Side-chain edits in a minibinder against lmo2223

The target was the UPF0342 protein lmo2223 from Listeriaceae: MAVNIYDLAHDLDKGIRETPEFISLQDAYREVNENADAKAKFERFRDVQVTIQEKQMTGQEIDDETVDVAQQVAQEVQENELIVKLMEKEQAMSTIINDLNRIIMTPLQDLYNVAND

The starting design was a minibinder of 92 residues: SPISKRQYIEYFFGIIGAVEKIRKMLINGDPRAAEALRHYIKLFRERLAIVEKARRESPEPNEDEEYLIKHFRINIKQFEAALENAEIAERQ

The predicted pose of the binder on its target:
Amino acid sequence: MAVNIYDLAHDLDKGIRETPEFISLQDAYREVNENADAKAKFERFRDVQVTIQEKQMTGQEIDDETVDVAQQVAQEVQENELIVKLMEKEQAMSTIINDLNRIIMTPLQDLYNVAND
Amino acid sequence: SPISKRQYIEYFFGIIGAVEKIRKMLINGDPRAAEALRHYIKLFRERLAIVEKARRESPEPNEDEEYLIKHFRINIKQFEAALENAEIAERQ
Repeated sequence: MAVNIYDLAHDLDKGIRETPEFISLQDAYREVNENADAKAKFERFRDVQVTIQEKQMTGQEIDDETVDVAQQVAQEVQENELIVKLMEKEQAMSTIINDLNRIIMTPLQDLYNVAND
Repeated sequence: SPISKRQYIEYFFGIIGAVEKIRKMLINGDPRAAEALRHYIKLFRERLAIVEKARRESPEPNEDEEYLIKHFRINIKQFEAALENAEIAERQ
């Protein structure tokens, strides 16, 4: 009986989709997208986030206009219960994915884990 | 005295950016993830101390400072847990 590793991977995919964390994340995305105000604020938040990350990665200073917009956008997302929920569910799902990646890596980590540093 | 607007924006979006970068590195199996985690844990602890000091010196509650403190603490814990796993991978 030969193990088909890709059958197991498909079982893992299916399992991830059935977790309460994944279902909660789907629900949070749907709730934001179905609320026009939350959707607009989240999209604007993502646009500002991209701008700031690009400047941080290239060492550019953030101009005063961008700081003012970022402050307004940060406040708007923190005040929106649907967006706050979405961000929390994203973090919860990320933790699970990190744990699964660690488990997948253990065979190679065990094989290569020779006392050499 | 409260933290400045620039400090708040830098810290707020810095948390989000660090979380996103770490997530991508771990998903992709980037061998530099442990180094990045050590960097962010140190940075977040330093910034947390700054915000905690500002809170102690504040005459009134400040929602921005409370938000940063909460999220620095949560993410330091998450990064420390991820670091244990990332250090195993780094040794390969």

The site lay mostly along the target's helices. At one end, target residues F45, V48, I52, V67, A70 and A74 formed a nonpolar patch, bordered by glutamines and acidic side chains, that faced binder helix 1. Binder helix 3 followed a stretch running from target Q78 out to Y112.

All the structures and outcomes we will consider were predicted by computer, and none was tested in the laboratory. Each mutant carried one edit to the working design, meaning the best design up to that point, and was compared with it.

Mutant 1. We begin on helix 1 with F12D, which put aspartate in place of a phenylalanine resting against target F45, A74 and Q78. The edit was predicted to weaken binding. The aspartate found no steady partner, and contacts shifted elsewhere, with binder Y67 losing target Q78. A short, charged side chain was probably a poor cover for this largely nonpolar surface. The starting sequence remained the working design.

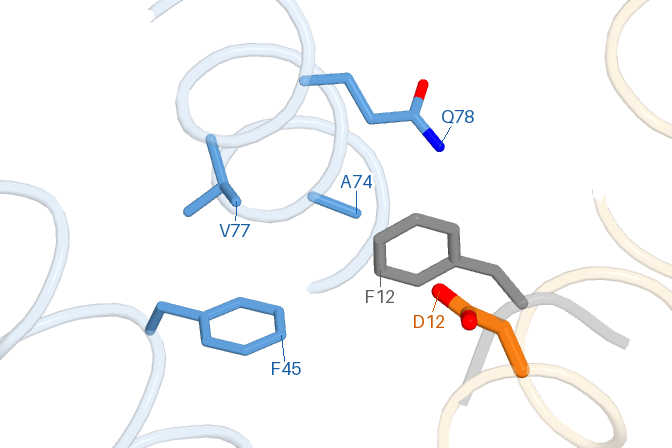
F12D is shown with the old side chain in gray, the new one in orange, and target F45, A74, V77 and Q78 in blue. In every panel, a dashed line is a polar contact in that particular model; the discussion ignores those that don't recur across predictions.

Mutant 2. E10H, also on helix 1, replaced a glutamate that only grazed target Q56. Predicted binding stayed about the same. The histidine did form a hydrogen bond to Q56, but such a bond at the rim of an interface may do little more than replace one to water. E10 stayed.

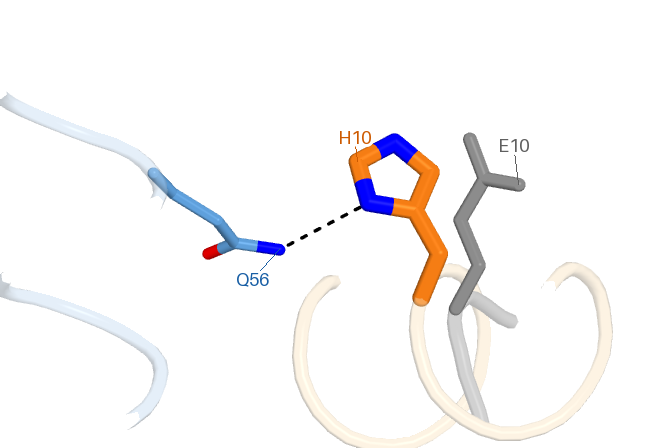
E10H is shown beside target Q56.

Mutant 3. At the binder's C-terminal tip, Q92Y exchanged a glutamine lying against target Y112 for tyrosine. This mutant was expected to be a stronger binder, and it became the working design. The new ring also lay against Y112, while binder N85 picked up a contact with target M105. An aromatic ring plausibly offered a broader, stiffer packing surface than the flexible glutamine had.

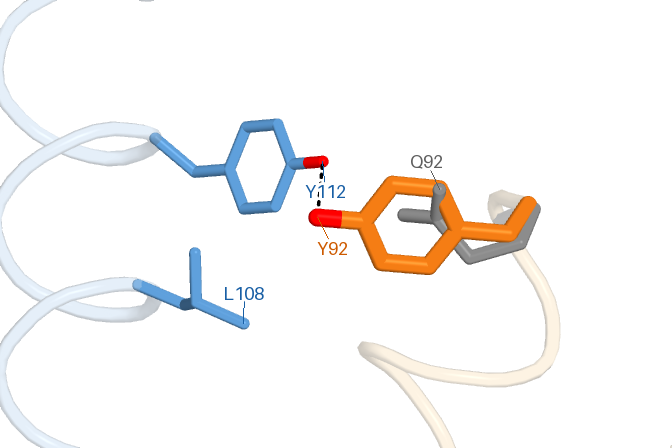
Q92Y appears near target L108 and Y112, with the old binder laid onto the new pose.

Mutant 4. Back on helix 1, R6L replaced an arginine that made a salt bridge with target D64 and a hydrogen bond to the backbone of target I62. The prediction hardly moved. Leucine made neither bond and only brushed target I62 and V67, so those polar links may have been worth little once the cost of shedding water was paid. The edit was not kept.

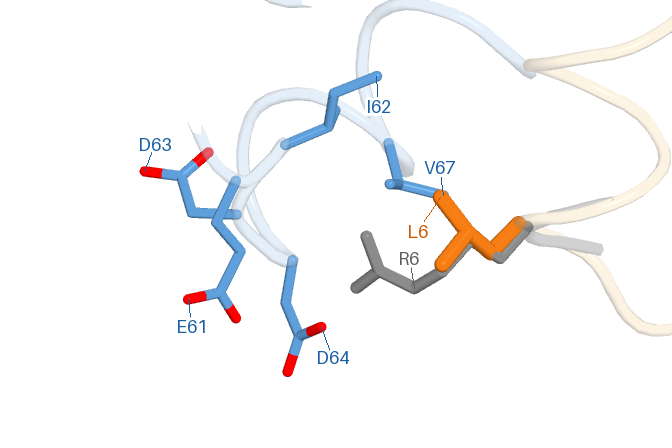
R6L is drawn with target residues E61 through D64 and V67.

Mutant 5. I9V took one carbon from a helix 1 isoleucine that sat against target A70 and Q71. The result was a predicted gain. Valine kept both contacts and added target V67, and its binder neighbor Y8 now packed against target Q71 and A74. The smaller side chain may have let the helices settle together more snugly. V9 joined Y92 in the working design.

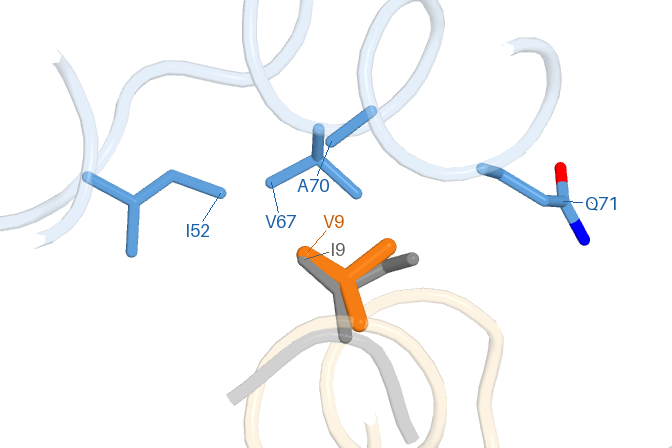
I9V is shown among target I52, V67, A70 and Q71.

Mutant 6. The binder had a D64 of its own, on helix 3, in glancing contact with target Q75 and Q78, and D64N removed its charge. The mutant scored level with the working design and was set aside. Asparagine formed a hydrogen bond to Q75, apparently of little net value.

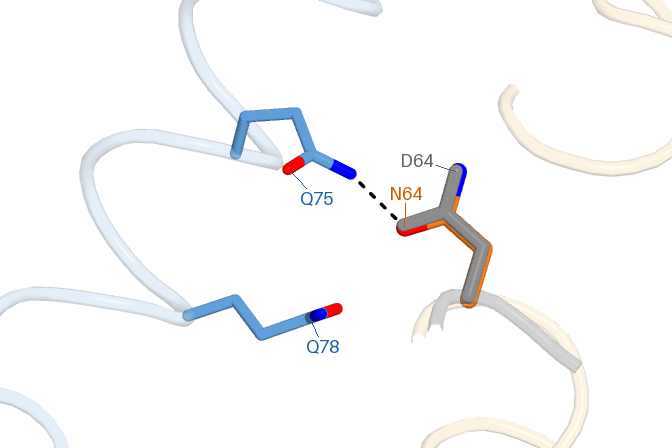
The binder edit D64N appears next to target Q75 and Q78.

Mutant 7. Near the end of helix 3, R91M replaced an arginine that both leaned on target Y112 and hydrogen-bonded to it. No real change in binding was predicted. Methionine held no lasting contact with the target, which suggested that the arginine's contacts had been dispensable. R91 stayed in place.

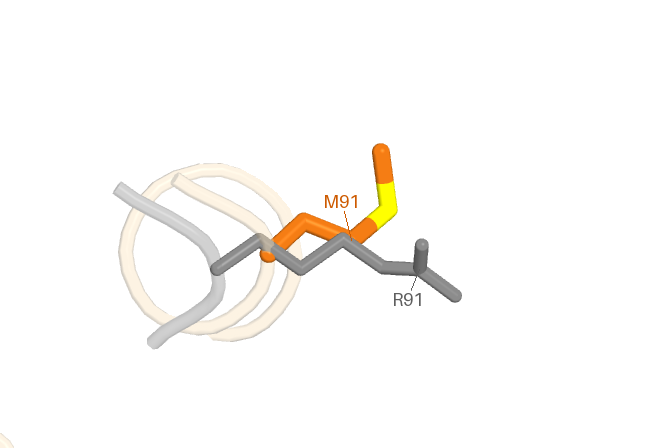
R91M is shown with the old binder overlaid on the new pose and no target residue near enough to draw.

Mutant 8. Y8F removed the hydroxyl from a helix 1 tyrosine that lay across target Q71 and A74 and made a hydrogen bond to Q78. This mutant was expected to bind about as well as the working design. Of those contacts, phenylalanine retained only A74, so the hydroxyl's bond probably contributed little. Y8 was retained.

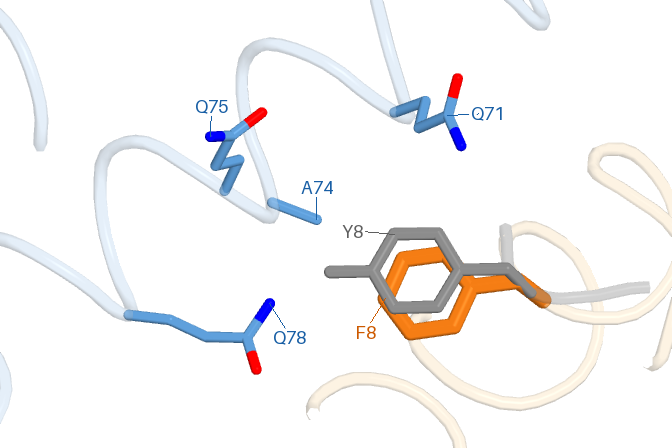
Y8F is drawn against target Q71, A74, Q75 and Q78.

Mutant 9. I16V shortened a helix 1 isoleucine that touched target F45 and Q49. The predicted effect was neutral. Valine reached the same residues, and on helix 3, binder Q78 gained packing against target Q91 and T95. Isoleucine's extra carbon seemed neither to help nor to obstruct, and the working design stood.

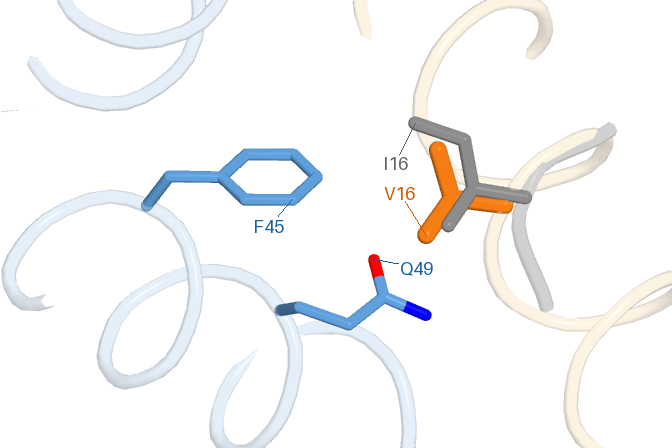
I16V is shown with target F45 and Q49.

Mutant 10. F13Y added a hydroxyl to the helix 1 ring that nestled among target F45, V48, Q49, I52, A70 and A74. Modelled binding was essentially unchanged. Tyrosine preserved all that packing and made hydrogen bonds to the backbone at A70 and A74. Those bonds may have just repaid the cost of burying a polar group. The edit was not carried forward.

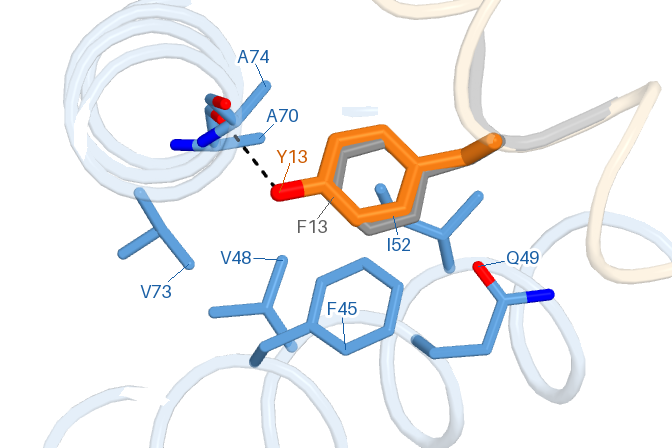
F13Y is surrounded by target residues including F45, V48, I52, A70 and A74.

Mutant 11. D64Y put a large aromatic residue in place of the binder aspartate that skimmed target Q75 and Q78. It brought neither a predicted gain nor a loss. Tyrosine packed against target Q75, Q78 and E79 and hydrogen-bonded to E79, but binder E63 now also sat close to E79. Repulsion between those two acids may have offset the new contacts. The aspartate stayed.

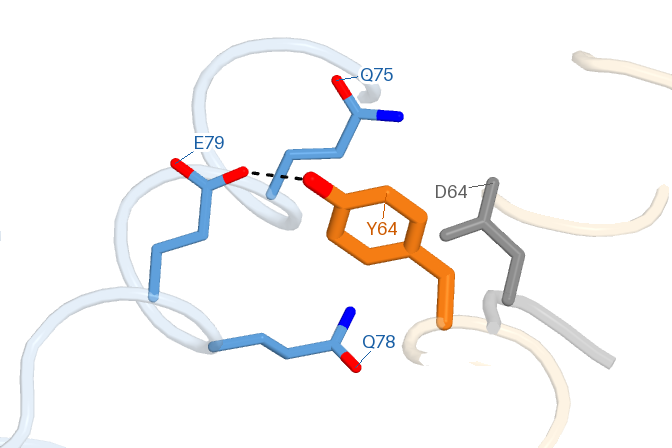
The binder edit D64Y is shown with target Q75, Q78 and E79.

Mutant 12. A89V enlarged a helix 3 alanine that only just reached target M105. The mutant scored about even with the working design and was not adopted. Valine's contact with M105 was just as faint, so this position probably lay too far toward the edge for a little added bulk to matter.

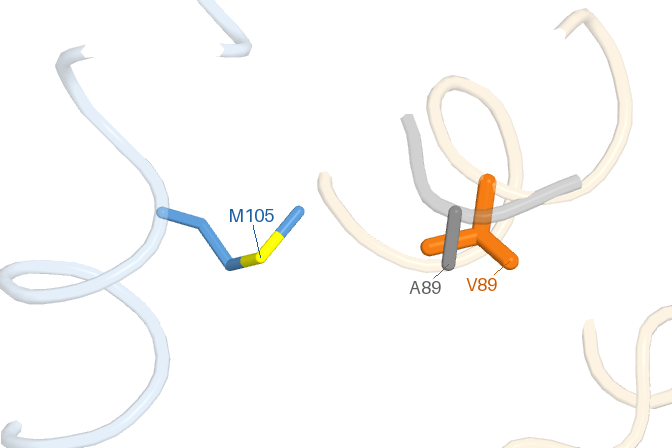
A89V appears beside target M105.

Mutant 13. Next door, I88V trimmed an isoleucine that rested on target M105 and Q109. Predicted binding held steady. Valine kept both partners, and binder Q78 gained contact with target Q91. Either branched side chain appeared adequate here, and I88 remained.

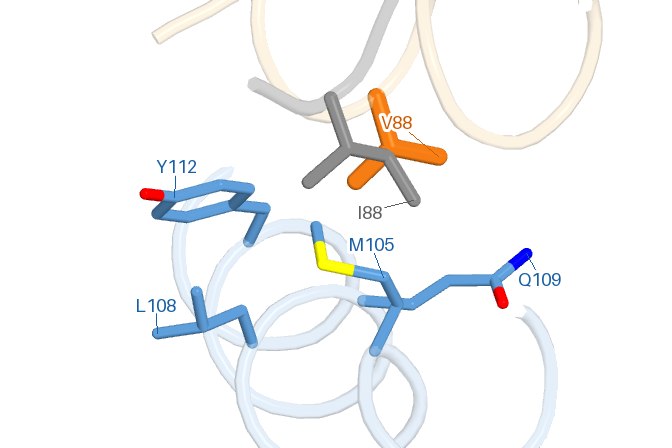
I88V is drawn with target M105, L108, Q109 and Y112.

Mutant 14. F12M placed a flexible, nonpolar methionine where the helix 1 phenylalanine met target F45, A74 and Q78. This mutant was expected to be a weaker binder. Methionine held on to A74 alone, and binder F13 lost its own contact with that alanine. Taken with F12D, this suggested that nonpolar character was not enough, and that the position needed the breadth and shape of a ring. F12 was kept.

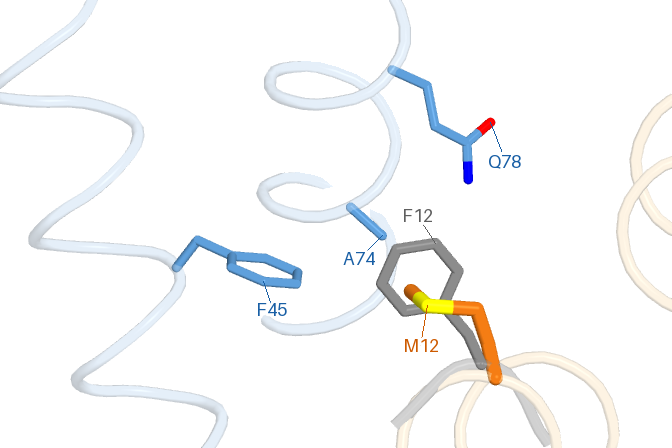
F12M is shown facing target F45, A74 and Q78.

Mutant 15. G17A added a methyl group to a helix 1 glycine that lay just within reach of target Q49 and Q53. It made no appreciable difference to predicted binding. Alanine packed against Q53, and contacts appeared elsewhere, including a hydrogen bond from binder N75 to target Q91. The contacts did not explain the lack of a gain, and the edit was left behind.

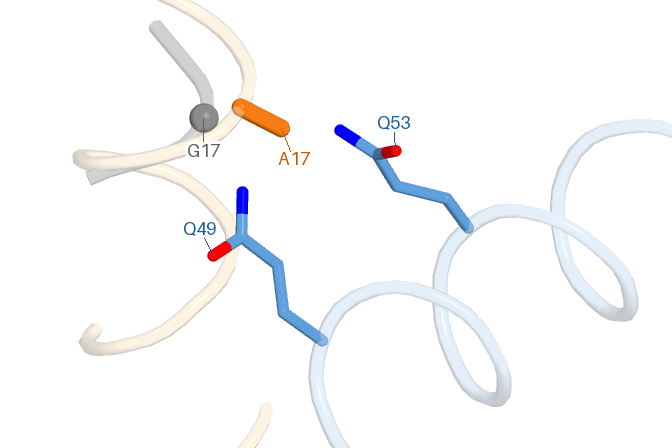
G17A appears alongside target Q49 and Q53.

Mutant 16. F13E substituted glutamate for the phenylalanine in contact with target F45, V48, Q49, I52, A70 and A74. The predicted loss was large. Glutamate touched only Q49 and I52, and binder Y8 came away from target A74. Whereas tyrosine had preserved the ring, glutamate likely left the nonpolar hollow poorly filled and brought a charge into it as well. F13 stayed.

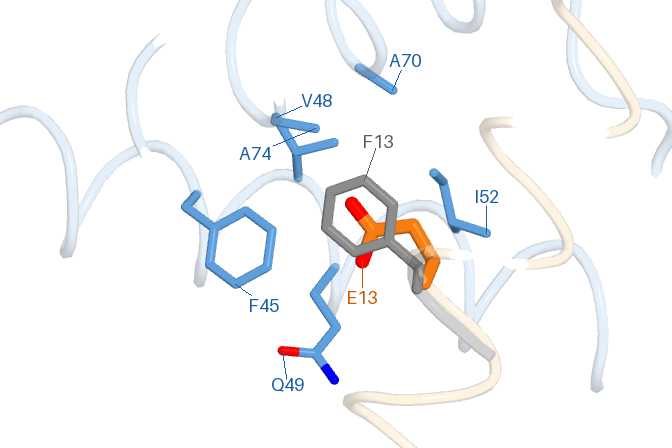
F13E is shown among target F45, V48, Q49, I52, A70 and A74.

Mutant 17. Near the start of helix 1, K5H replaced a lysine that lay along target V67 and Q71 and formed a salt bridge with D68. The mutant scored below the working design and was dropped. Histidine touched Q71 and hydrogen-bonded to it, but lost V67 and D68. Being shorter and mostly uncharged, it probably could not match lysine's combination of a nonpolar stem and a positive tip.

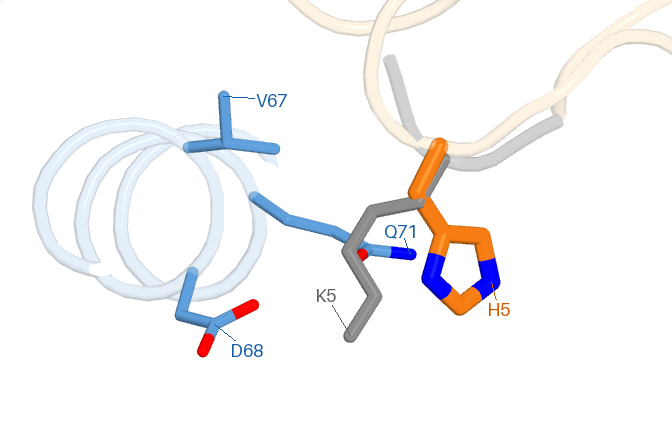
K5H is drawn with target V67, D68 and Q71.

Mutant 18. I16H put histidine in place of the helix 1 isoleucine that met target F45 and Q49. The edit was predicted to strengthen binding and entered the working design. Histidine kept F45 and traded Q49 for target M87. Nearby, the backbone of binder G17 formed a hydrogen bond to Q49, while binder F12 and Y8 reached target V77 and Q75, respectively. Since valine had changed little, the benefit may have come from the flat ring's longer reach and a small reseating of the helix.

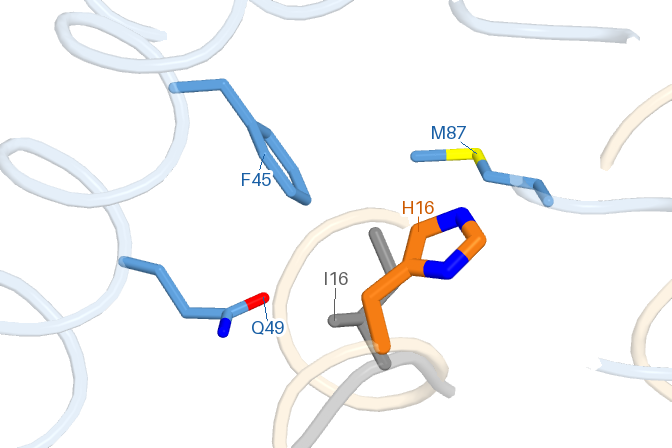
I16H is shown with target F45, Q49 and M87.

The best design overall therefore carried I9V, I16H and Q92Y. It was expected to be a far stronger binder than the starting design, and its interface was predicted with confidence.

Its sequence was: SPISKRQYVEYFFGIHGAVEKIRKMLINGDPRAAEALRHYIKLFRERLAIVEKARRESPEPNEDEEYLIKHFRINIKQFEAALENAEIAERY

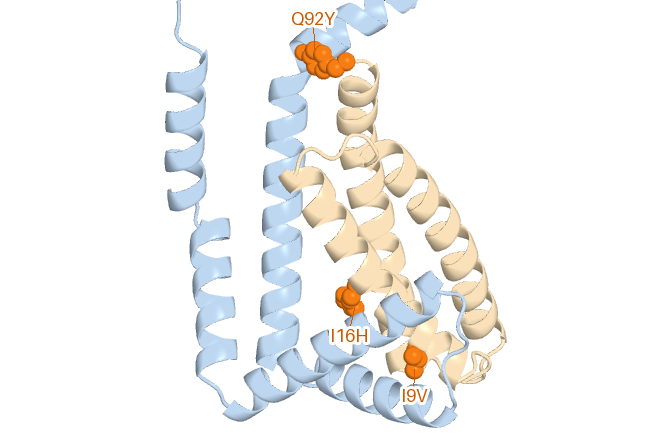
The whole final complex is shown with the target in pale blue, the binder in pale orange, and the side chains from I9V, I16H and Q92Y as orange spheres.

So what did this target want from a binder? Above all, the predictions favored aromatic rings at binder positions 12 and 13, covering the nonpolar patch around target F45 and A74. Phenylalanine was the best residue tried at 12, while phenylalanine and tyrosine served equally at 13. Around that core, they favored lysine at binder position 5 to reach target D68, a compact valine at 9 against target V67 and A70, and histidine at 16 to span target F45 and M87. At the far end, they preferred tyrosine to glutamine at binder position 92, where the ring first met target Y112 and in the final model rested on L108.

The edits to avoid, on these predictions, were an acid at binder position 12 or especially 13, a flexible chain in place of the ring at 12, and histidine in place of the lysine at 5. Binder positions 6, 8, 10, 17, 64, 88, 89 and 91 were indifferent to the edits tried, even when hydrogen bonds came or went. Predicted binding seemed to depend less on adding polar contacts at the rim than on how well helix 1 fitted the nonpolar patch.